# Mutating a minibinder against an ACT domain-containing protein

The binder covered a surface made of β-strands, their neighbouring loops and part of a helix, with charged side chains scattered among hydrophobic ones. The target was an ACT domain-containing protein from Mycobacteriales, possibly a single domain of it.

Target: MRTAVVRVGVDPAGELGAEQLSDGMATLRELLGDRGAEVLDNQLAELPAHRREVEVLIAGDDAPELQAIAMDLCAKAFGTSPAAGVVTFVSRGTDEDVRGVLAGFGLTGDIERTVDGEGWDVVTVTLDKADLARIPESRVHTALEASLNCEVHIRTV

Starting binder, 92 residues: RRVRADLEIYLGDELVSSETYDSSQIDFERIRHRANFSLTNPSDEEQLFRVYLIVRDDDDDDDDEIIDYDSHTILIDPNVGNRHFSAIFFLN

All structures and binding effects were computed, not measured. Mutated residues belong to the binder, and their contact partners to the target. Each design was built on, and compared with, the best design so far.

## 1. Phe37Met + Ser38Ile

Both strand 3 residues only grazed Trp120. With the mutations, binding was expected to stay about level. The replacements also only grazed it, suggesting little grip here. The starting design was kept.

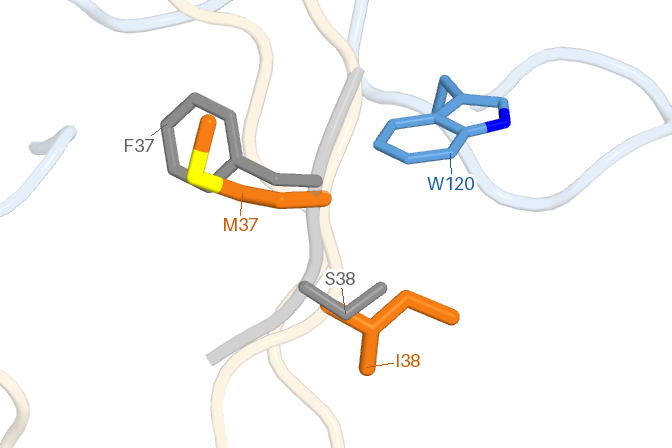
Phe37Met + Ser38Ile near Trp120, with old side chains gray, new ones orange and target residues blue. Here and below, any dashes link polar atoms that lie close in one sampled model; the text goes by what most predictions agree on, which may be fewer bonds.

## 2. Ser18Thr + Tyr69Trp

Ser18, in strand 2, had no steady contact. Tyr69, in strand 5, packed against Arg7 and Glu53 and hydrogen-bonded to Glu53. The variant was predicted to bind far tighter and became the best design so far.

Trp69 lay against Arg7, Leu47, Arg51, Glu53 and Glu55, and formed backbone hydrogen bonds with Arg51. Its broad ring probably suited the long aliphatic portions of these side chains. Thr18 stayed off the interface, making tryptophan the likelier cause, though it was not tested alone.

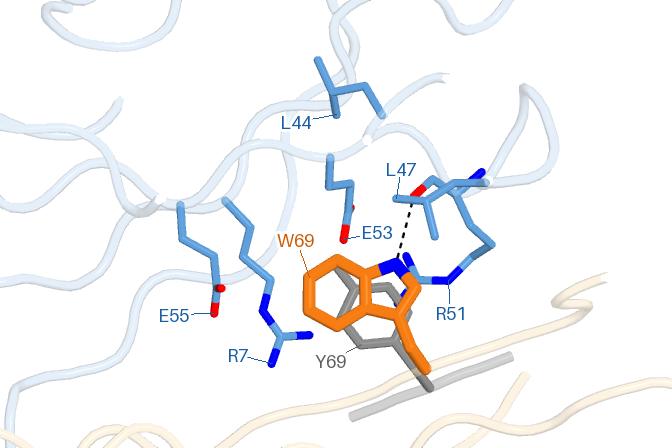
Tyr69Trp among Arg7, Leu47, Arg51, Glu53 and Glu55.

## 3. Asp70Glu + His72Asp

In strand 5, Asp70 formed a salt bridge with Arg7, while His72 packed against and hydrogen-bonded to Asn149. The mutations reduced predicted binding and were dropped. Glu70 reached both Arg7 and Arg51, but Asp72 kept only the hydrogen bond. Lost ring packing or the longer acid could have been responsible.

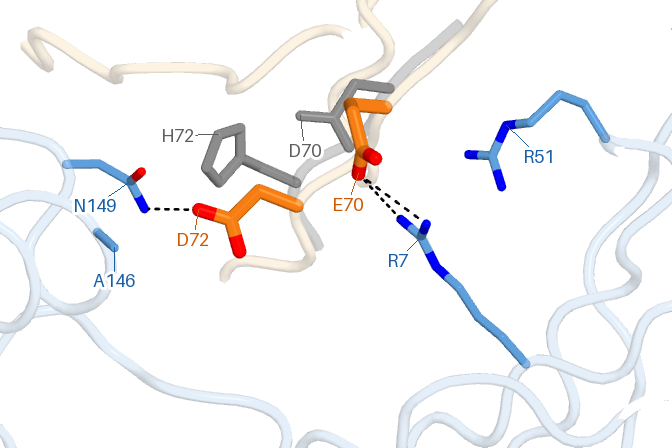
Asp70Glu + His72Asp with Arg7, Arg51 and Asn149.

## 4. Arg34Lys + Asp70Glu

Arg34, in strand 3, was salt-bridged to Glu145, and Asp70 to Arg7. This pair weakened modelled binding and was discarded. Lys34 lost its bridge, and the binder's Thr73 lost its contacts with Val90 and Ser91. Glu70 again bridged two arginines, evidently without compensating.

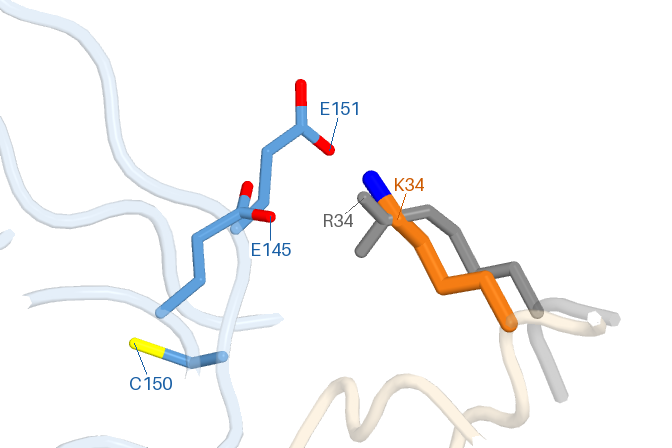
Arg34Lys near Glu145 and Glu151.

## 5. Ser71Glu + Leu75Tyr

In strand 5, Ser71 hydrogen-bonded to Arg7 and Glu55. Leu75 paired backbones with Ser91 and packed against Arg92. The mutations rendered the binder far less potent in the prediction and were rejected. No reliable binding arrangement emerged. An acid beside Glu55 or a bulky ring at the strand pairing might have disrupted docking.

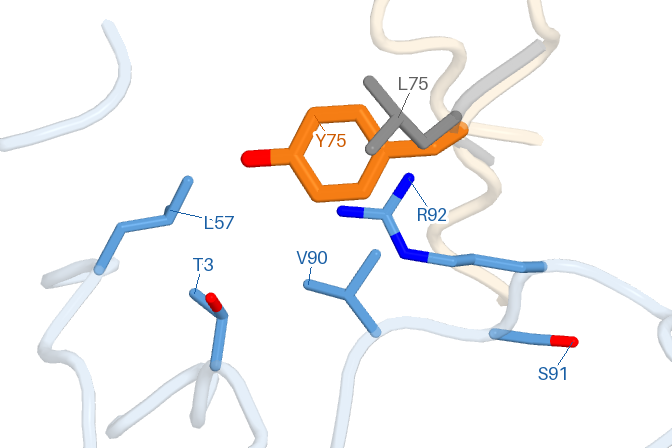
Leu75Tyr near Val90, Ser91 and Arg92.

## 6. Asp13Glu + Asn92Gln

Both sat in loops, Asp13 near the like-charged Asp41 and Asn92 brushing Arg51. Predicted binding afterwards was about the same, and neither was retained. Glu13 preserved the like-charge pairing and Gln92 only skimmed His50 and Arg51, so the chemistry hardly changed.

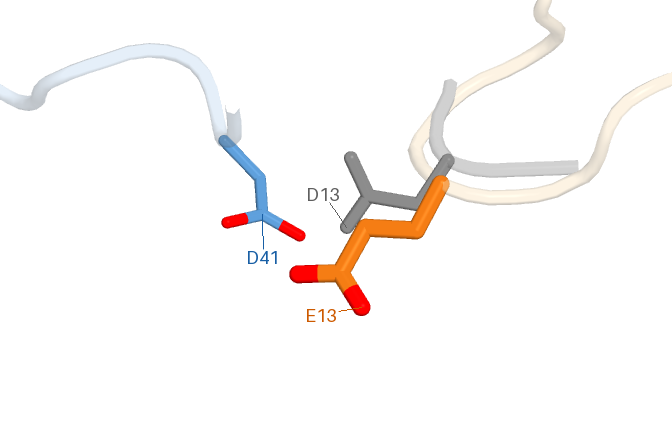
Asp13Glu beside Asp41.

## 7. Ser86Asn + Ile88Lys

In strand 6, Ser86 made backbone hydrogen bonds with Asn149 and Cys150, and Ile88 rested on Glu145. Binding was expected to hold roughly steady, so the best design so far stood.

Lys88 gained a salt bridge with Glu145. Asn86 packed on Trp120 but lost the Cys150 bond, and the binder's His84 left Trp120. Gains and losses may have cancelled.

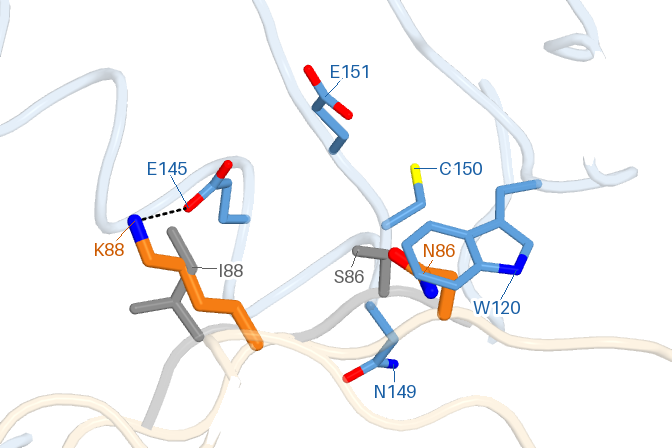
Ser86Asn + Ile88Lys with Trp120, Glu145, Asn149 and Cys150.

## 8. Tyr52Phe + Trp69Arg

Tyr52, in strand 4, packed against and hydrogen-bonded to Glu55, while Trp69 covered the patch around Arg7 and Arg51. The variant was predicted to bind far more weakly and was abandoned. It could not be placed reliably on the target. Removing the hydroxyl and replacing a ring with positive charge near two arginines were both plausible causes.

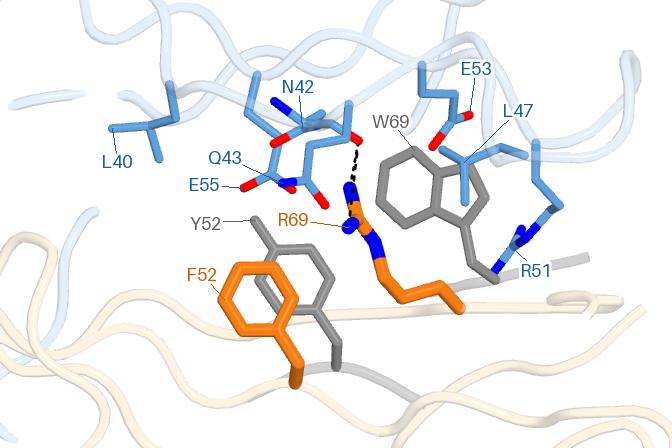
Tyr52Phe + Trp69Arg near Leu47, Arg51, Glu53 and Glu55.

## 9. Arg83Glu + Phe85Leu

In strand 6, Arg83 hydrogen-bonded to the backbone of Arg92 and Gly93 but lay near the like-charged Arg113. Phe85 packed on Asn149. The mutations left computed binding about where it was and were not adopted. Glu83 made no lasting contact, perhaps trading hydrogen bonds for less repulsion, while Leu85 still touched Asn149.

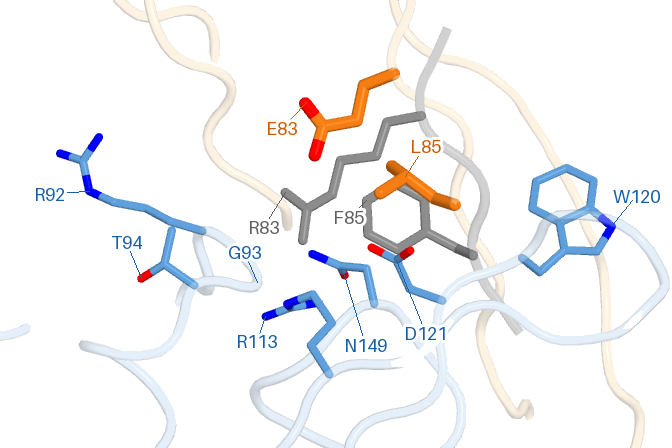
Arg83Glu + Phe85Leu near Arg92, Gly93, Arg113 and Asn149.

## 10. Leu48Glu + Ile88Glu

Leu48, in strand 4, lightly touched Leu57 and Val90, and Ile88 packed on Glu145. These mutations sharply weakened predicted binding and were dropped. Glu48 brought charge to a hydrophobic patch, and Glu88 faced the like-charged Glu145. Either mismatch could have been costly.

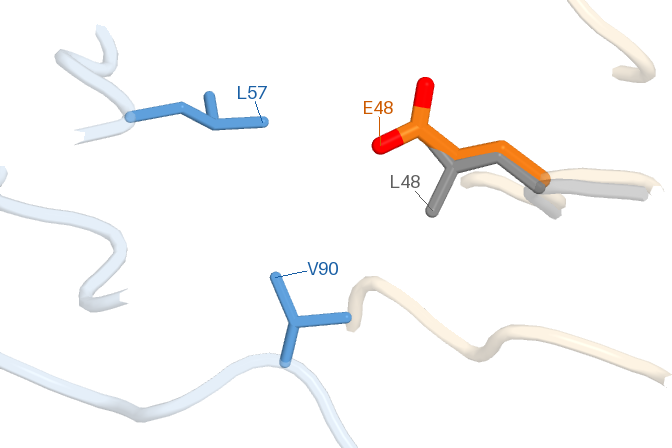
Leu48Glu beside Leu57 and Val90.

## 11. Ile66Leu + Asp68Glu

The loop residue Ile66 packed on Leu47, and Asp68, in strand 5, was salt-bridged to Arg51. The mutations made the modelled binder less potent and were set aside.

Leu66 touched Glu46, Leu47 and Pro48, and Glu68 kept the bridge while adding a hydrogen bond to His50. These local gains did not explain the decline, although the binder's His72 lost its hydrogen bond to Asn149.

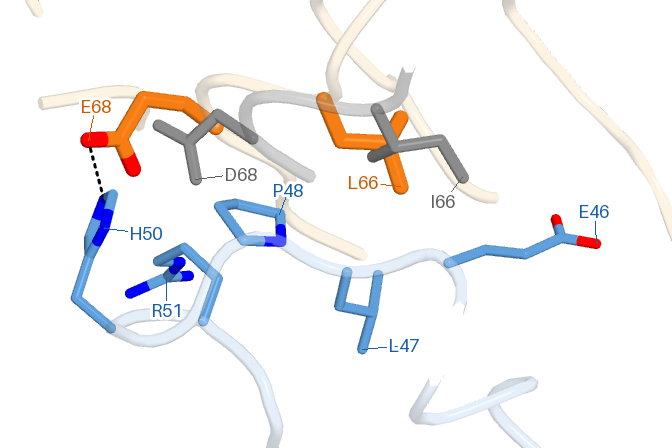
Ile66Leu + Asp68Glu with Glu46, Leu47, Pro48, His50 and Arg51.

## 12. Ile54Leu + Ile67Leu

Ile54, in strand 4, had no steady contact, and Ile67, in strand 5, skimmed Pro48, His50 and Arg51. Predicted binding afterwards was stronger, and both mutations were carried forward.

Neither leucine engaged the target closely. The binder's Asp68 gained packing on Arg51, while its Arg34 lost the Glu145 bridge. The contacts offered no clear explanation, though the strands may have settled differently.

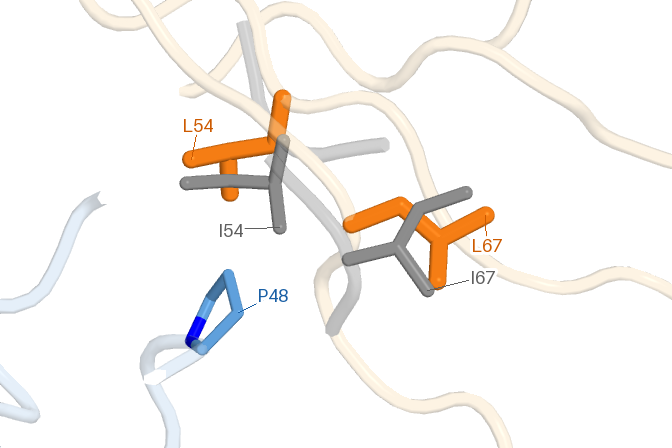
Ile54Leu + Ile67Leu with Pro48.

## 13. Asp70Tyr + Ser86Gly

Asp70 bridged to Arg7, and Ser86 paired with the backbone of Asn149 and Cys150. Binding was expected to decrease, so the leucine design stayed. Tyr70 made no steady contact, Gly86 held only Asn149, and the binder's Trp69 came off Arg7. The loosened hold on Arg7 and glycine's flexibility may both have contributed.

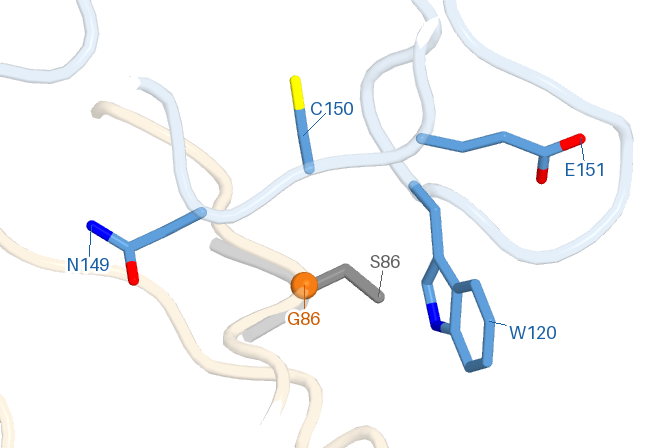
Ser86Gly near Trp120, Asn149 and Cys150.

## 14. Leu67Met + Ala87Met

Leu67 brushed Pro48 and His50, and Ala87, in strand 6, packed on Asn149. The variant was predicted to bind more weakly and was not kept. The methionines added little contact, and the binder's Arg32 lost a salt bridge with Glu145. Longer side chains possibly disturbed the fit.

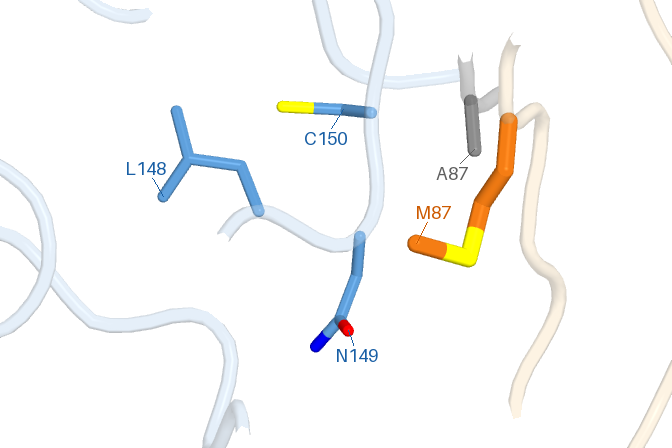
Ala87Met beside Leu148, Asn149 and Cys150.

## 15. His84Lys + Phe85Val

In strand 6, His84 packed on Trp120 and Phe85 on Asn149. The pair boosted predicted binding and became the best design so far.

Lys84 lay along Gly119 and Trp120, and Val85 still touched Asn149. The binder's Arg34 took over the Glu145 bridge from its Arg32. Lysine's long chain may have suited the tryptophan ring, and valine favors strands, but their effects were not separated.

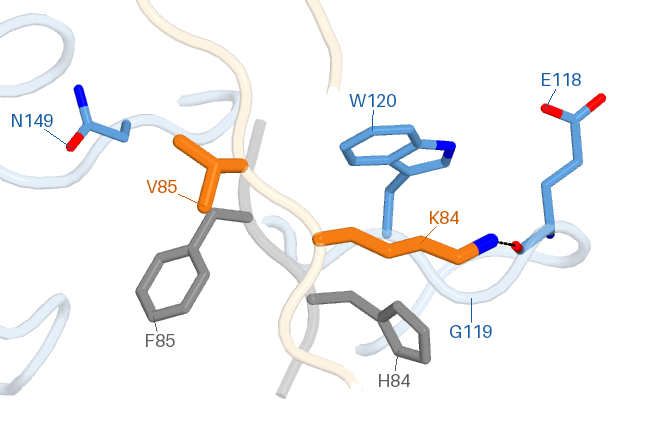
His84Lys + Phe85Val with Gly119, Trp120 and Asn149.

## 16. Asp70Ala + His72Gly

Asp70 held Arg7 through a salt bridge, and His72 hydrogen-bonded to Asn149. The mutations weakened computed binding and were discarded. Neither small replacement kept a steady contact, and the binder's Trp69 again left Arg7, hinting that Asp70 helped position that arginine.

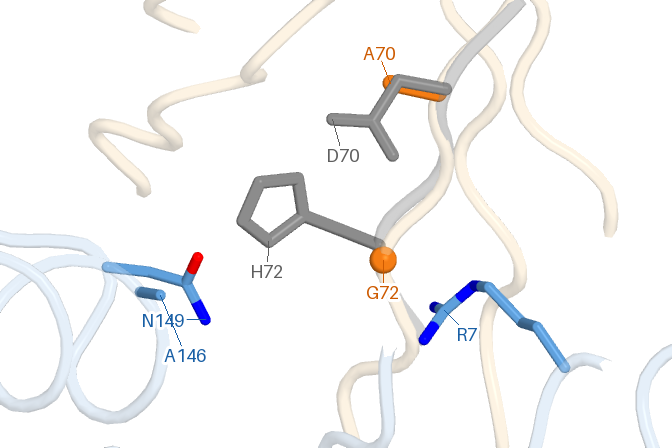
Asp70Ala + His72Gly near Arg7 and Asn149.

## 17. Thr73Ile + Ser86Asn

Thr73, in strand 5, packed on Val90 and paired backbones with Ser91, while Ser86 paired with Asn149. The mutations left the binder about equally potent in the prediction and were not taken up. Both backbone pairings survived, probably explaining the tolerance. Ile73 also reached Val5 and Leu40, without evident benefit.

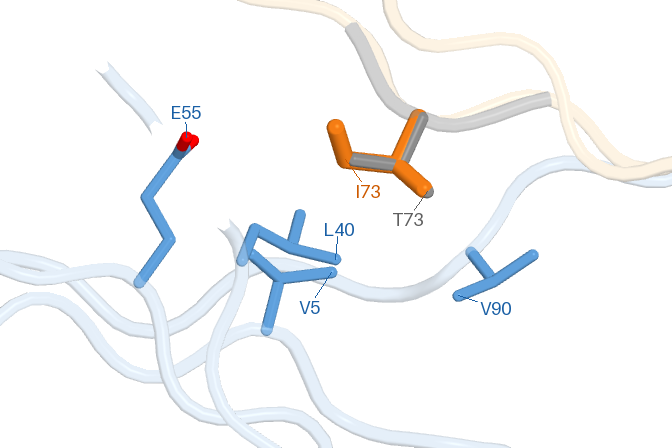
Thr73Ile among Val5, Leu40 and Val90.

## 18. Ser71Asn + Ile74Trp

Ser71 hydrogen-bonded to Arg7 and Glu55, and Ile74, also in strand 5, grazed Ser91 and Asn149. Predicted binding afterwards was far weaker, and the variant was rejected.

Asn71 kept those bonds, and Trp74 packed against Arg92, Gly93, Leu148 and Asn149. The contacts alone did not account for so large a drop. Added bulk may have strained the central strand.

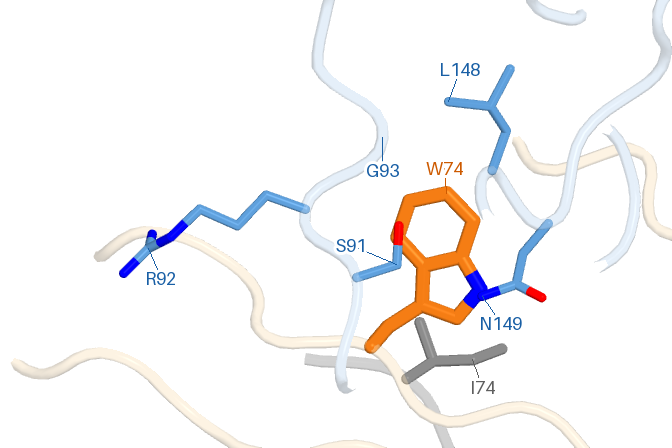
Ile74Trp among Arg92, Gly93, Leu148 and Asn149.

## What the predictions favor on this target

Design 15 was the best overall, carrying Ser18Thr, Ile54Leu, Ile67Leu, Tyr69Trp, His84Lys and Phe85Val. It had a confidently modelled interface and far stronger predicted binding than the start.

Final binder: RRVRADLEIYLGDELVSTETYDSSQIDFERIRHRANFSLTNPSDEEQLFRVYLLVRDDDDDDDDEILDWDSHTILIDPNVGNRKVSAIFFLN

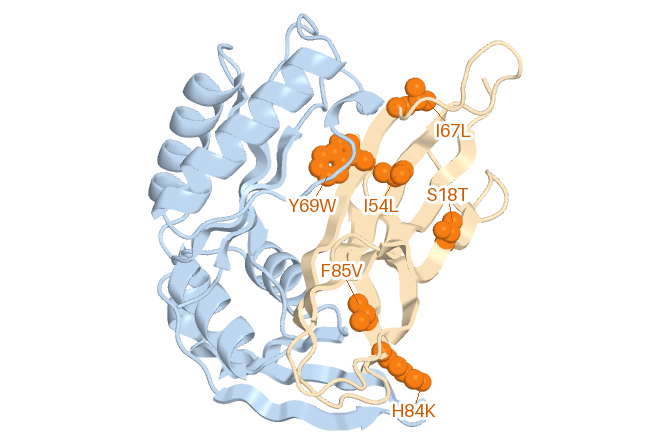
The final complex, with the target pale blue, the binder pale orange and changed side chains as orange spheres.

The predictions favored an interface centred on the binder's strand 5: tryptophan at 69, aspartates at 68 and 70 facing the target's Arg51 and Arg7, a small serine at 71, and histidine at 72 toward the target's Asn149. Binder positions 73 and 75 paired backbones with the target's Ser91, and 73 accepted threonine or isoleucine.

Around this strand, the favored binder kept Tyr52 on the target's Glu55, Arg34 on its Glu145, Lys84 along its Trp120, a small hydrophobic residue at 85 and backbone pairing at 86. Leucines at 54 and 67 were preferred together, for unclear reasons.

The predictions disfavored designs that replaced the binder's Asp70, enlarged its positions 71, 74 or 75, removed the ring at 69, or put acids at 48 and 88. Because mutations came in pairs, these individual preferences remained inferences, and additional contacts did not reliably mean stronger predicted binding.